# Antibody variants against head decoration protein

The target is head decoration protein: MKMFEQIGEFTPDSLITSEDFSILKEGIGLKAGQGVLKRGSLIVKSEKAGYLAGTADIEGKIFGILTDDTDTGADAAGDNIPAVCYQTGNFNRAAVIVAEGATVDTYEDDMKAVSLFLRNVQKYE

The starting antibody Fv, numbered sequentially along each chain: VH: QVQLVQSGAEVKKPGASVKVSCKAFGYTFTDHFIHWVRQAPGQGLEWVGWISSKYGFTNYAQKFQGRVTMTRDTSISTAYMELSRLRSDDTAVYYCARRLSHDRGLGIWGQGTMVTVSS VL: DIQMTQSPSSVSASVGDRVTIACRASESIRGHLNWYQQRPGKAPQLLIYAASNLQSGVPSRFSGSGSGTDFTLTINSLQPEDFATYYCQQYFDSSRTFGGGTKLEIK

The predicted pose of the binder on its target:
């Protein structure tokens, strides 16, 4: 018998499109005052701090994709907020978040260079 | 040493376009946005906009929307500002500038490019 | 865009005087304000960042204060090289609005 009983079901995470990605994560200090950064936010590292990609007047190297909602507060004063980012994987293009006025596609080539791959996820009805 | 070097003075007629260049030296060009600021003779500083050196996305002051285009060429570490449909009141010195760091202001300035618009 | 209003537009003063220049934002910019000095025929130079921090190499007679909407630049014991035009600039939002400038002239 080539089919087995299916034990448990998972609804695919709208952010992660493939379960065969490597589980590589790394910590980063997010700059305070960026508000709540949602799971799926693309994070760039600049001057030892993490920023949402597309933040005005911030150039940085792509660091990863934020694993969990993180509240960085409204006040730019204070210590960086610890967070964790995926370092590799296959991600739903529609679920990756960048700053208002920026687009995810702008970052795609640099994301590929660090093994963060964007995919289009077909909606099923 | 970190510096920004701009193209030379330009004289244009009303209705024409001008493209000013800004070449970066002494740092990794893709690490910092380039800002453009102008100053009409005897007048104050006016922020025109900025461009991401790395990715090329832009933000323009409302006054210049529709007439200004900022671009860059990362292979030669150069930013450009093009202003179209020139009017006599566009006569100004145009500066490119860069922040010293993310917590500081515009501390690296080009020498300025005089653009004169006259009939 | 956030509007920045500087006052006075010009001031005459003597060497040794204390001068205060004001900058007002049309809405709160918290502490996101820079001050620049521009000597005739030269590019502007950063003096003060984040409202109150002196840029490296700026003499201690310069100081900045304020938060929210009201900011001041103070020059204590004015020197001959301080006769220049001074600009504030907000960086709170994505625009980078300058004030109209304050020309400081020798009396």
């Amino acid at each position: 018998m080539k089919m087995f009983e299916q034990i448990g079901e998972f609804t695919p995470d709208s952010l992660i499109t493939s379960e065969d990605f490597s589980i590589l994560k790394e910590g980063i200090g997010l700059k305070a005052g960026q508000g709540v950064l949602k799971r799926g936010s693309l994070i760039v590292k600049s001057e030892k701090a993490g920023y949402l990609a597309g933040t005005a007047d911030i150039e940085g190297k792509i660091f990863g994709i934020l694993t969990d909602d993180t509240d960085t507060g409204a006040d730019a004063a204070g210590d960086n907020i610890p967070a964790v980012c995926y370092q590799t994987g296959n991600f739903n293009r529609a679920a990756v978040i960048v700053a208002e006025g920026a687009t995810v596609d702008t970052y795609e080539d640099d994301m590929k260079a660090v093994s963060l791959f964007l995919r289009n996820v077909q909606k099923y009805e | 040493q970190v510096q920004l070097v701009q193209s030379g003075a330009e004289v244009k007629k009303p209705g024409a376009s001008v493209k000013v260049s800004c070449k970066a030296f002494g740092y990794t060009f893709t690490d910092h946005f380039i800002h453009w600021v102008r100053q009409a003779p005897g007048q104050g500083l006016e922020w025109v906009g900025w461009i991401s050196s790395k990715y090329g996305f832009t933000n323009y002051a409302q006054k210049f929307q529709g007439r200004v285009t900022m671009t860059r060429d990362t292979s030669i570490s150069t930013a450009y500002m093009e202003l179209s449909r020139l009017r006599s009141d566009d006569t100004a010195v145009y500066y490119c500038a860069r922040r010293l760091s993310h917590d500081r202001g515009l501390g690296i300035w080009g020498q300025g490019t005089m653009v004169t618009v006259s009939s | 865009d956030i509007q920045m209003t500087q006052s006075p537009s010009s001031v005459s003063a003597s060497v040794g005087d204390r001068v205060t220049i004001a900058c007002r934002a049309s809405e709160s910019i918290r502490g996101h304000l820079n001050w620049y000095q521009q000597r005739p025929g030269k590019a502007p130079q950063l003096l003060i960042y984040a409202a109150s921090n002196l840029q490296s190499g700026v003499p201690s007679r310069f100081s900045g204060s304020g938060s929210g909407t009201d900011f001041t630049l103070t020059i204590n014991s004015l020197q001959p090289e301080d006769f220049a035009t001074y600009y504030c600039q907000q960086y709170f939002d994505s625009s980078r609005t300058f004030g109209g400038g304050t020309k400081l002239e020798i009396k």

All structures and binding outcomes here are computed predictions, not measurements.

## Light Gly31Thr and Asn53Arg

Neither light Gly31 in CDR-L1 nor light Asn53 in CDR-L2 touches the target consistently. What happens when they become threonine and arginine?

Result: The variant is a better predicted binder and becomes the parent for the next mutation. Light Thr31 hydrogen-bonds to target Asp75 and the Ala76 backbone, while light Arg53 rests against target Ala77 and bonds to its backbone. Light His32 and Ala50 also gain contacts. The light chain probably grips this loop more fully, though neither mutation can be credited alone.

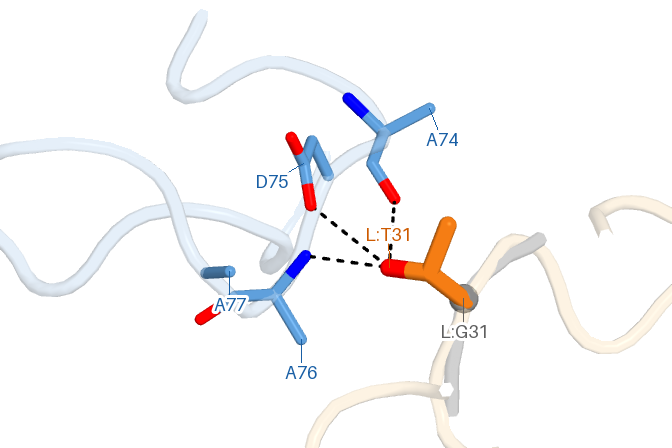
Light Gly31Thr beside target Ala74 to Ala77 (blue), with the old binder overlaid on the new pose, the old residue gray and the new one orange. Each close-up shows one of several predicted models, with close polar atoms joined by dashes; a bond that most other predictions lack is treated as absent in the text.

## Heavy His102Asp

In CDR-H3, heavy His102 lies against target Glu47 and makes a backbone hydrogen bond with it. How does aspartate fare here?

Result: Aspartate gives a better predicted binder and is carried forward. The backbone bond survives while the packing disappears, so the contacts do not explain the gain.

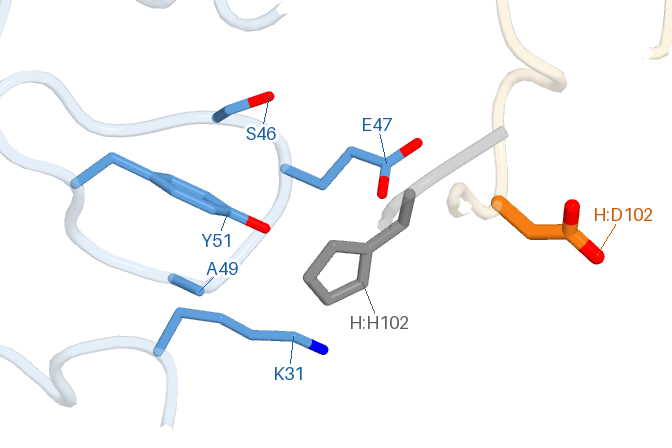
Heavy His102Asp with target Lys31, Ser46, Glu47 and Tyr51.

## Heavy Ser52Asn

Heavy Ser52 in CDR-H2 hydrogen-bonds to target Glu59. Can asparagine do the same job?

Result: This is a poorer predicted binder, so serine stays. Asparagine still bonds to target Glu59, and light Arg30 gains a bond to the target Gly33 backbone. The larger amide may fit less comfortably, but the contacts show no clear cause.

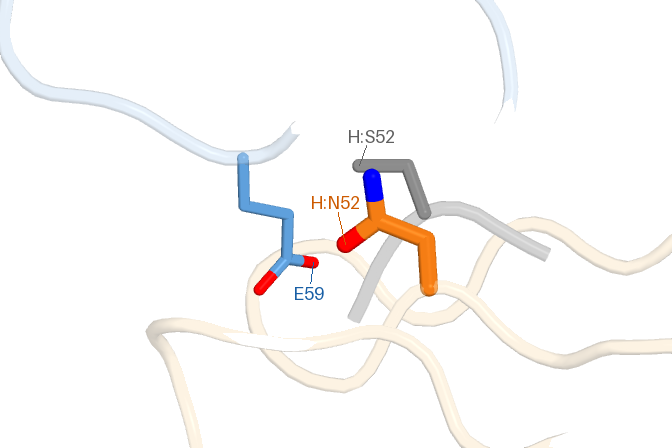
Heavy Ser52Asn beside target Glu59.

## Heavy Phe33Trp and light Ala50Gly

Heavy Phe33 in CDR-H1 lies across target Ala56 to Glu59, and light Ala50 in CDR-L2 meets target Ala76 and Ala77. What comes of enlarging the first to tryptophan and trimming the second to glycine?

Result: The pair makes a poorer predicted binder and is dropped. Tryptophan reaches target Thr55 and hydrogen-bonds to Glu59 but leaves Ile58. Glycine holds no lasting contact, and light Arg96 loses its bond to the target Ala56 backbone. Lost nonpolar packing at either site could be responsible.

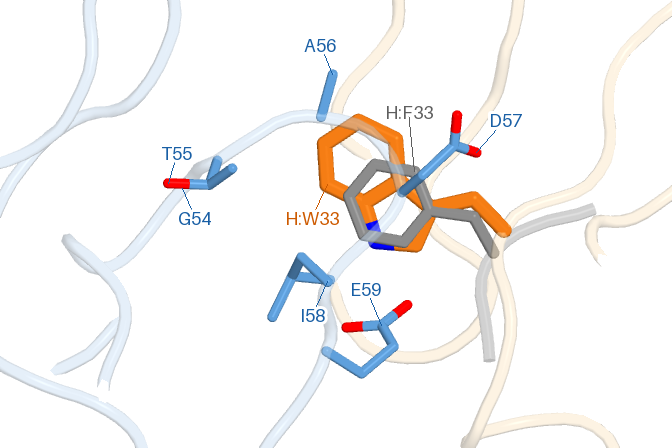
Heavy Phe33Trp against target Gly54 to Glu59.

## Light Arg30Gly

Light Arg30 in CDR-L1 leans on target Ala74. Does removing its side chain matter?

Result: The variant is about as good a predicted binder as the parent, which is retained. Glycine only grazes target Ala74, and heavy Arg99 loses a bond to the target Asp57 backbone. Light Arg30 seems to contribute little in this setting.

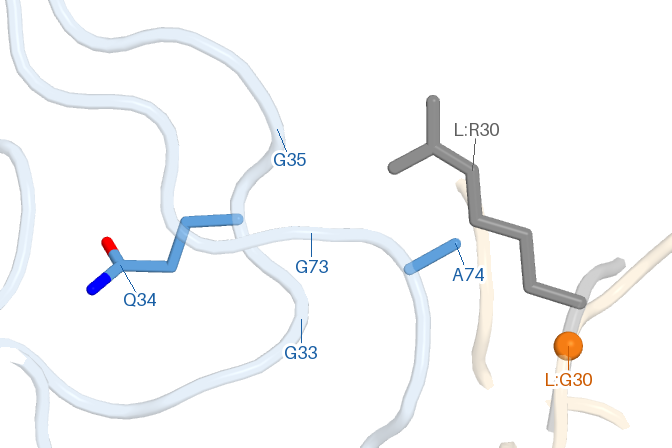
Light Arg30Gly near target Gly33, Gln34 and Ala74.

## Heavy His32Tyr

Heavy His32 in CDR-H1 makes only glancing contact with target Glu59. What does tyrosine do in its place?

Result: A better predicted binder emerges and becomes the parent. Heavy Tyr32 hydrogen-bonds to target Glu47, which also gains a salt bridge with heavy Arg99. Light Arg30 and Thr31 add contacts too. Tyrosine's longer reach probably lets its hydroxyl engage a carboxylate that histidine misses.

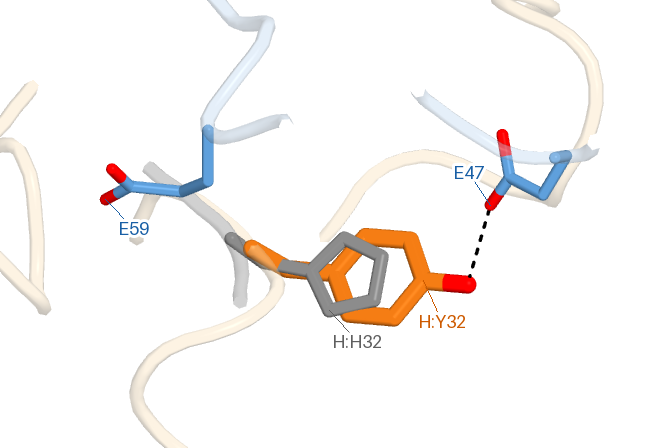
Heavy His32Tyr with target Glu47 and Glu59.

## Heavy Asp31Asn and Phe33Val, light Thr31Ser

In CDR-H1, heavy Asp31 brushes target Glu59 and heavy Phe33 covers target Ala56 to Glu59. Light Thr31 bonds to target Asp75 and Ala76. How do a neutral amide and two smaller side chains compare?

Result: Together they yield a poorer predicted binder, and the parent stands. Heavy Asn31 remains peripheral, heavy Val33 misses target Ala56 and Ile58, and light Ser31 keeps both hydrogen bonds but no longer packs against target Asp75. Reduced packing plausibly outweighs new contacts from heavy Arg99 and light Arg96.

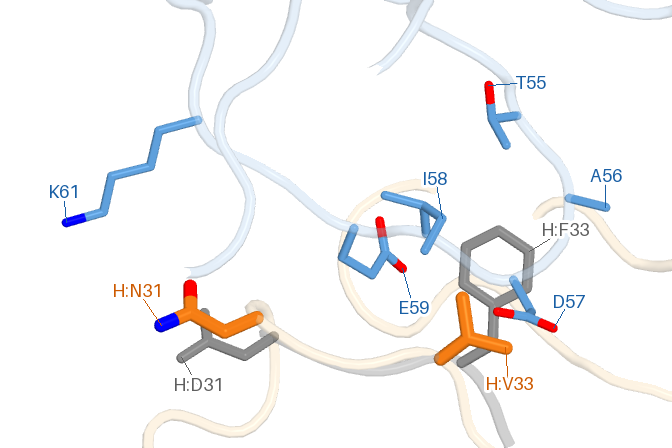
Heavy Phe33Val and Asp31Asn with target Thr55 to Glu59 and Lys61.

## Heavy Ser53Lys

Heavy Ser53 in CDR-H2 makes a backbone hydrogen bond to target Glu59. How does a positive lysine fare near that acid?

Result: Lysine makes a poorer predicted binder and is not kept. The backbone bond persists and heavy Phe57 picks up target Thr106, but lysine forms no salt bridge. The contacts leave the decline unexplained.

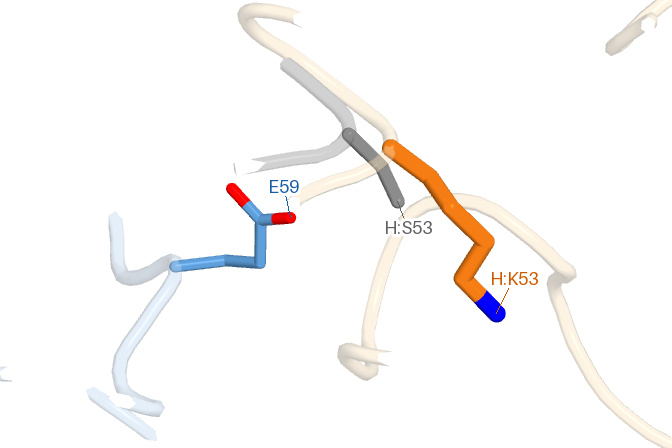
Heavy Ser53Lys beside target Glu59.

## Heavy Asp102Ala

Heavy Asp102 makes backbone hydrogen bonds with target Lys31 and Glu47, its negative charge close to that of Glu47. What if alanine removes the charge?

Result: The variant is a far poorer predicted binder, so aspartate stays. Alanine sits against target Ser46 and Glu47, but heavy Arg99 loses its bonds to both and engages target Asp57 and Ile58 instead. Heavy Phe33 also loses target Ile58, and heavy Asp103 approaches the like-charged target Glu47. Aspartate may organize CDR-H3 in a way that outweighs its local repulsion.

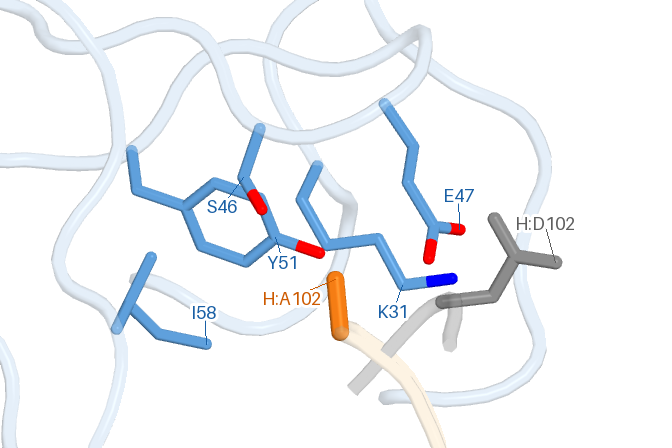
Heavy Asp102Ala among target Lys31, Ser46, Glu47, Tyr51 and Ile58.

## Heavy Ser52Glu and Asp102Gly, light Arg53Lys

Heavy Ser52 bonds to target Glu59, heavy Asp102 to target Lys31 and Glu47, and light Arg53 to target Ala77. What follows when glutamate, glycine and lysine replace them?

Result: This far poorer predicted binder is discarded. Its placement on the target is too uncertain for contacts to be read. Repulsion from target Glu59 and a looser CDR-H3 are plausible causes, but the mutations cannot be separated.

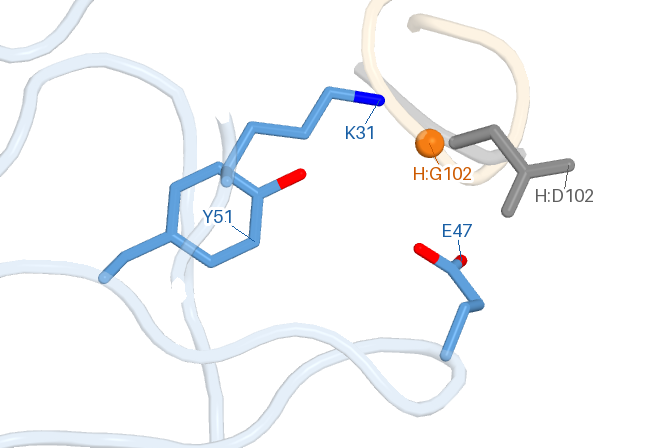
Heavy Asp102Gly, overlaid on the parent's pose, with target Lys31, Glu47 and Tyr51.

## Heavy Tyr55Arg and Asp102Glu, light Arg30His

Heavy Tyr55 in CDR-H2 rests on the target's helical Thr106, Tyr107 and Asp110, hydrogen-bonding to the last. Heavy Asp102 bonds to target Lys31 and Glu47, and light Arg30 contacts target Gly33 and Ala74. Can arginine, glutamate and histidine take over?

Result: The combination is a poorer predicted binder and is set aside. Heavy Arg55 forms a salt bridge with target Asp110 and still contacts Thr106 and Tyr107. However, heavy Glu102 loses both backbone bonds, and light His30 keeps only target Ala74. The longer acid may fit CDR-H3 badly, though the other mutations could share the blame.

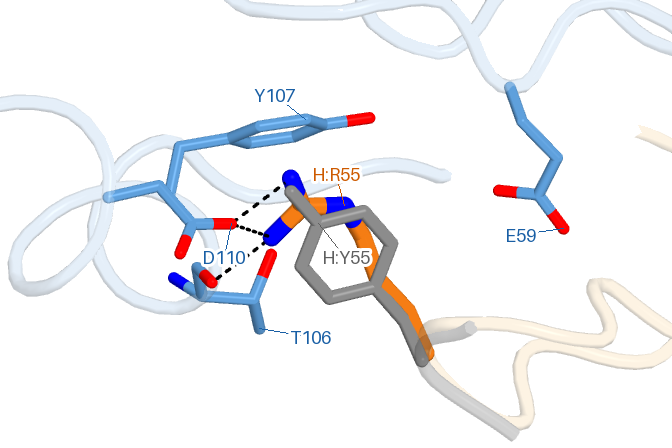
Heavy Tyr55Arg with target Glu59, Thr106, Tyr107 and Asp110.

## Light Arg53Trp

Light Arg53 touches target Ala77 and bonds to its backbone. Does a broad aromatic ring suit this spot?

Result: With tryptophan the design is a poorer predicted binder, leaving the parent unchanged. The ring meets target Ala77 without the hydrogen bond. Light Tyr91 gains contact with target Ala76, but heavy Arg99 loses its salt bridge to target Glu47 and light Arg30 its bond to target Gly33. The ring's bulk may unsettle the wider interface.

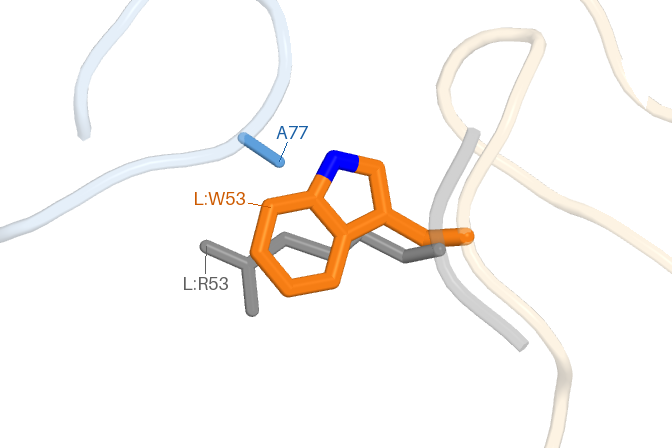
Light Arg53Trp beside target Ala77.

## Heavy Phe33Arg, Tyr55His and Ser101Arg

Heavy Phe33 covers target Ala56 to Glu59, heavy Tyr55 meets the target helix, and heavy Ser101 in CDR-H3 touches target Glu47. How does this acidic surface receive two arginines and a histidine?

Result: The variant is a much poorer predicted binder and goes no further. Heavy Arg33 pairs with target Glu59 but loses Ile58, heavy His55 keeps only the bond to target Asp110, and heavy Arg101 simply rests on target Glu47. Heavy Lys54 also loses its bonds to target Glu59 and Asp110. Added charge apparently cannot replace the aromatic packing, though no mutation is tested alone.

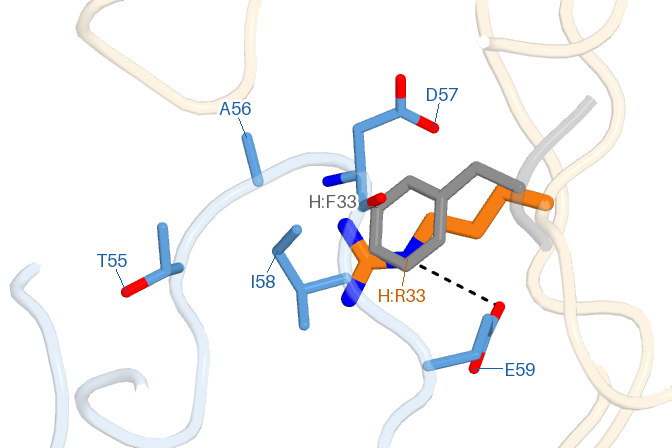
Heavy Phe33Arg against target Thr55 to Glu59.

## Heavy Thr30His and Phe57Val, light Arg53Leu

Heavy Thr30 in CDR-H1 skims target Glu59, heavy Phe57 in CDR-H2 just reaches target Tyr107, and light Arg53 packs and bonds with target Ala77. What do histidine, valine and leucine bring?

Result: They produce a better predicted binder, and all three are kept. Heavy His30 still only skims target Glu59, heavy Val57 has no stable contact, and light Leu53 meets target Ala77 without a hydrogen bond. Leucine may suit that small nonpolar neighbor, but the contacts neither explain the gain nor assign it to one mutation.

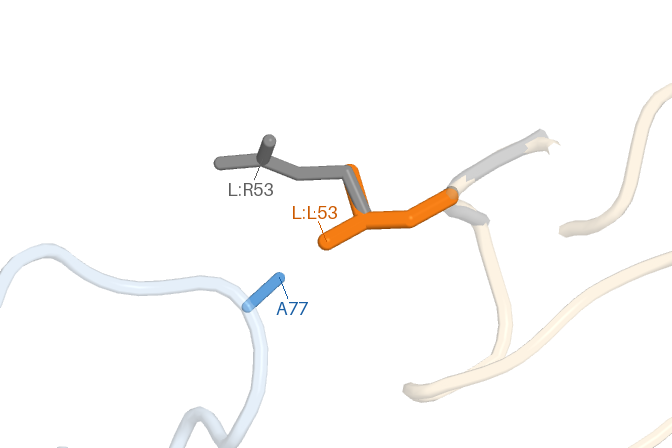
Light Arg53Leu beside target Ala77.

## What this target wants from a binder

The best design carries heavy Thr30His, His32Tyr, Phe57Val and His102Asp, with light Gly31Thr and Asn53Leu. It is a far better predicted binder than the start.

Its sequence: VH: QVQLVQSGAEVKKPGASVKVSCKAFGYTFHDYFIHWVRQAPGQGLEWVGWISSKYGVTNYAQKFQGRVTMTRDTSISTAYMELSRLRSDDTAVYYCARRLSDDRGLGIWGQGTMVTVSS VL: DIQMTQSPSSVSASVGDRVTIACRASESIRTHLNWYQQRPGKAPQLLIYAASLLQSGVPSRFSGSGSGTDFTLTINSLQPEDFATYYCQQYFDSSRTFGGGTKLEIK

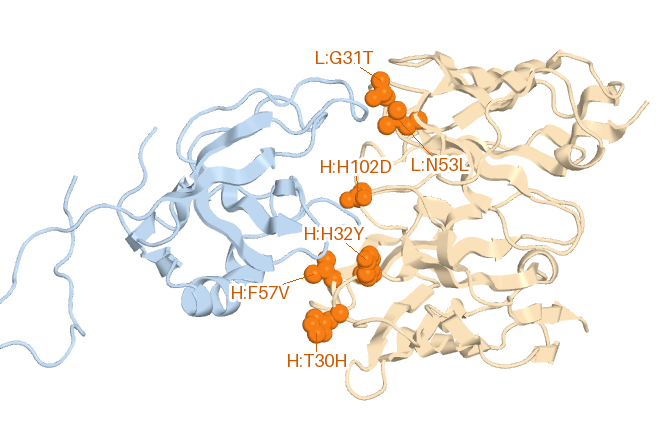
The final complex, with the target pale blue, the binder pale orange and side chains that differ from the start as orange spheres.

The predictions favor aromatic packing surrounded by well-placed polar groups. Heavy Phe33 covers the target's Ala56 to Glu59 loop, supported by heavy His35, Trp50 and small serines at 52 and 53. Heavy Tyr55 and Lys54 hold the target helix around Asp110, while heavy Tyr32 and Arg99 offer a hydroxyl and a positive charge to target Glu47. At heavy 102, aspartate is preferred to histidine and especially alanine, despite the nearby like charge.

On the light chain, the predictions favor modest side chains along target Asp75 to Ala77: a hydrogen-bonding Thr31 and nonpolar Ala50 and Leu53, although the evidence for each comes from combined mutations. Light position 30 appears more tolerant.

The predictions disfavor asparagine at heavy 52, lysine at heavy 53 and a bulky ring at light 53. Every variant replacing heavy Phe33 or Tyr55 is also a poorer predicted binder, always alongside other mutations. Even on this acidic surface, fit appears to matter more than extra positive charge.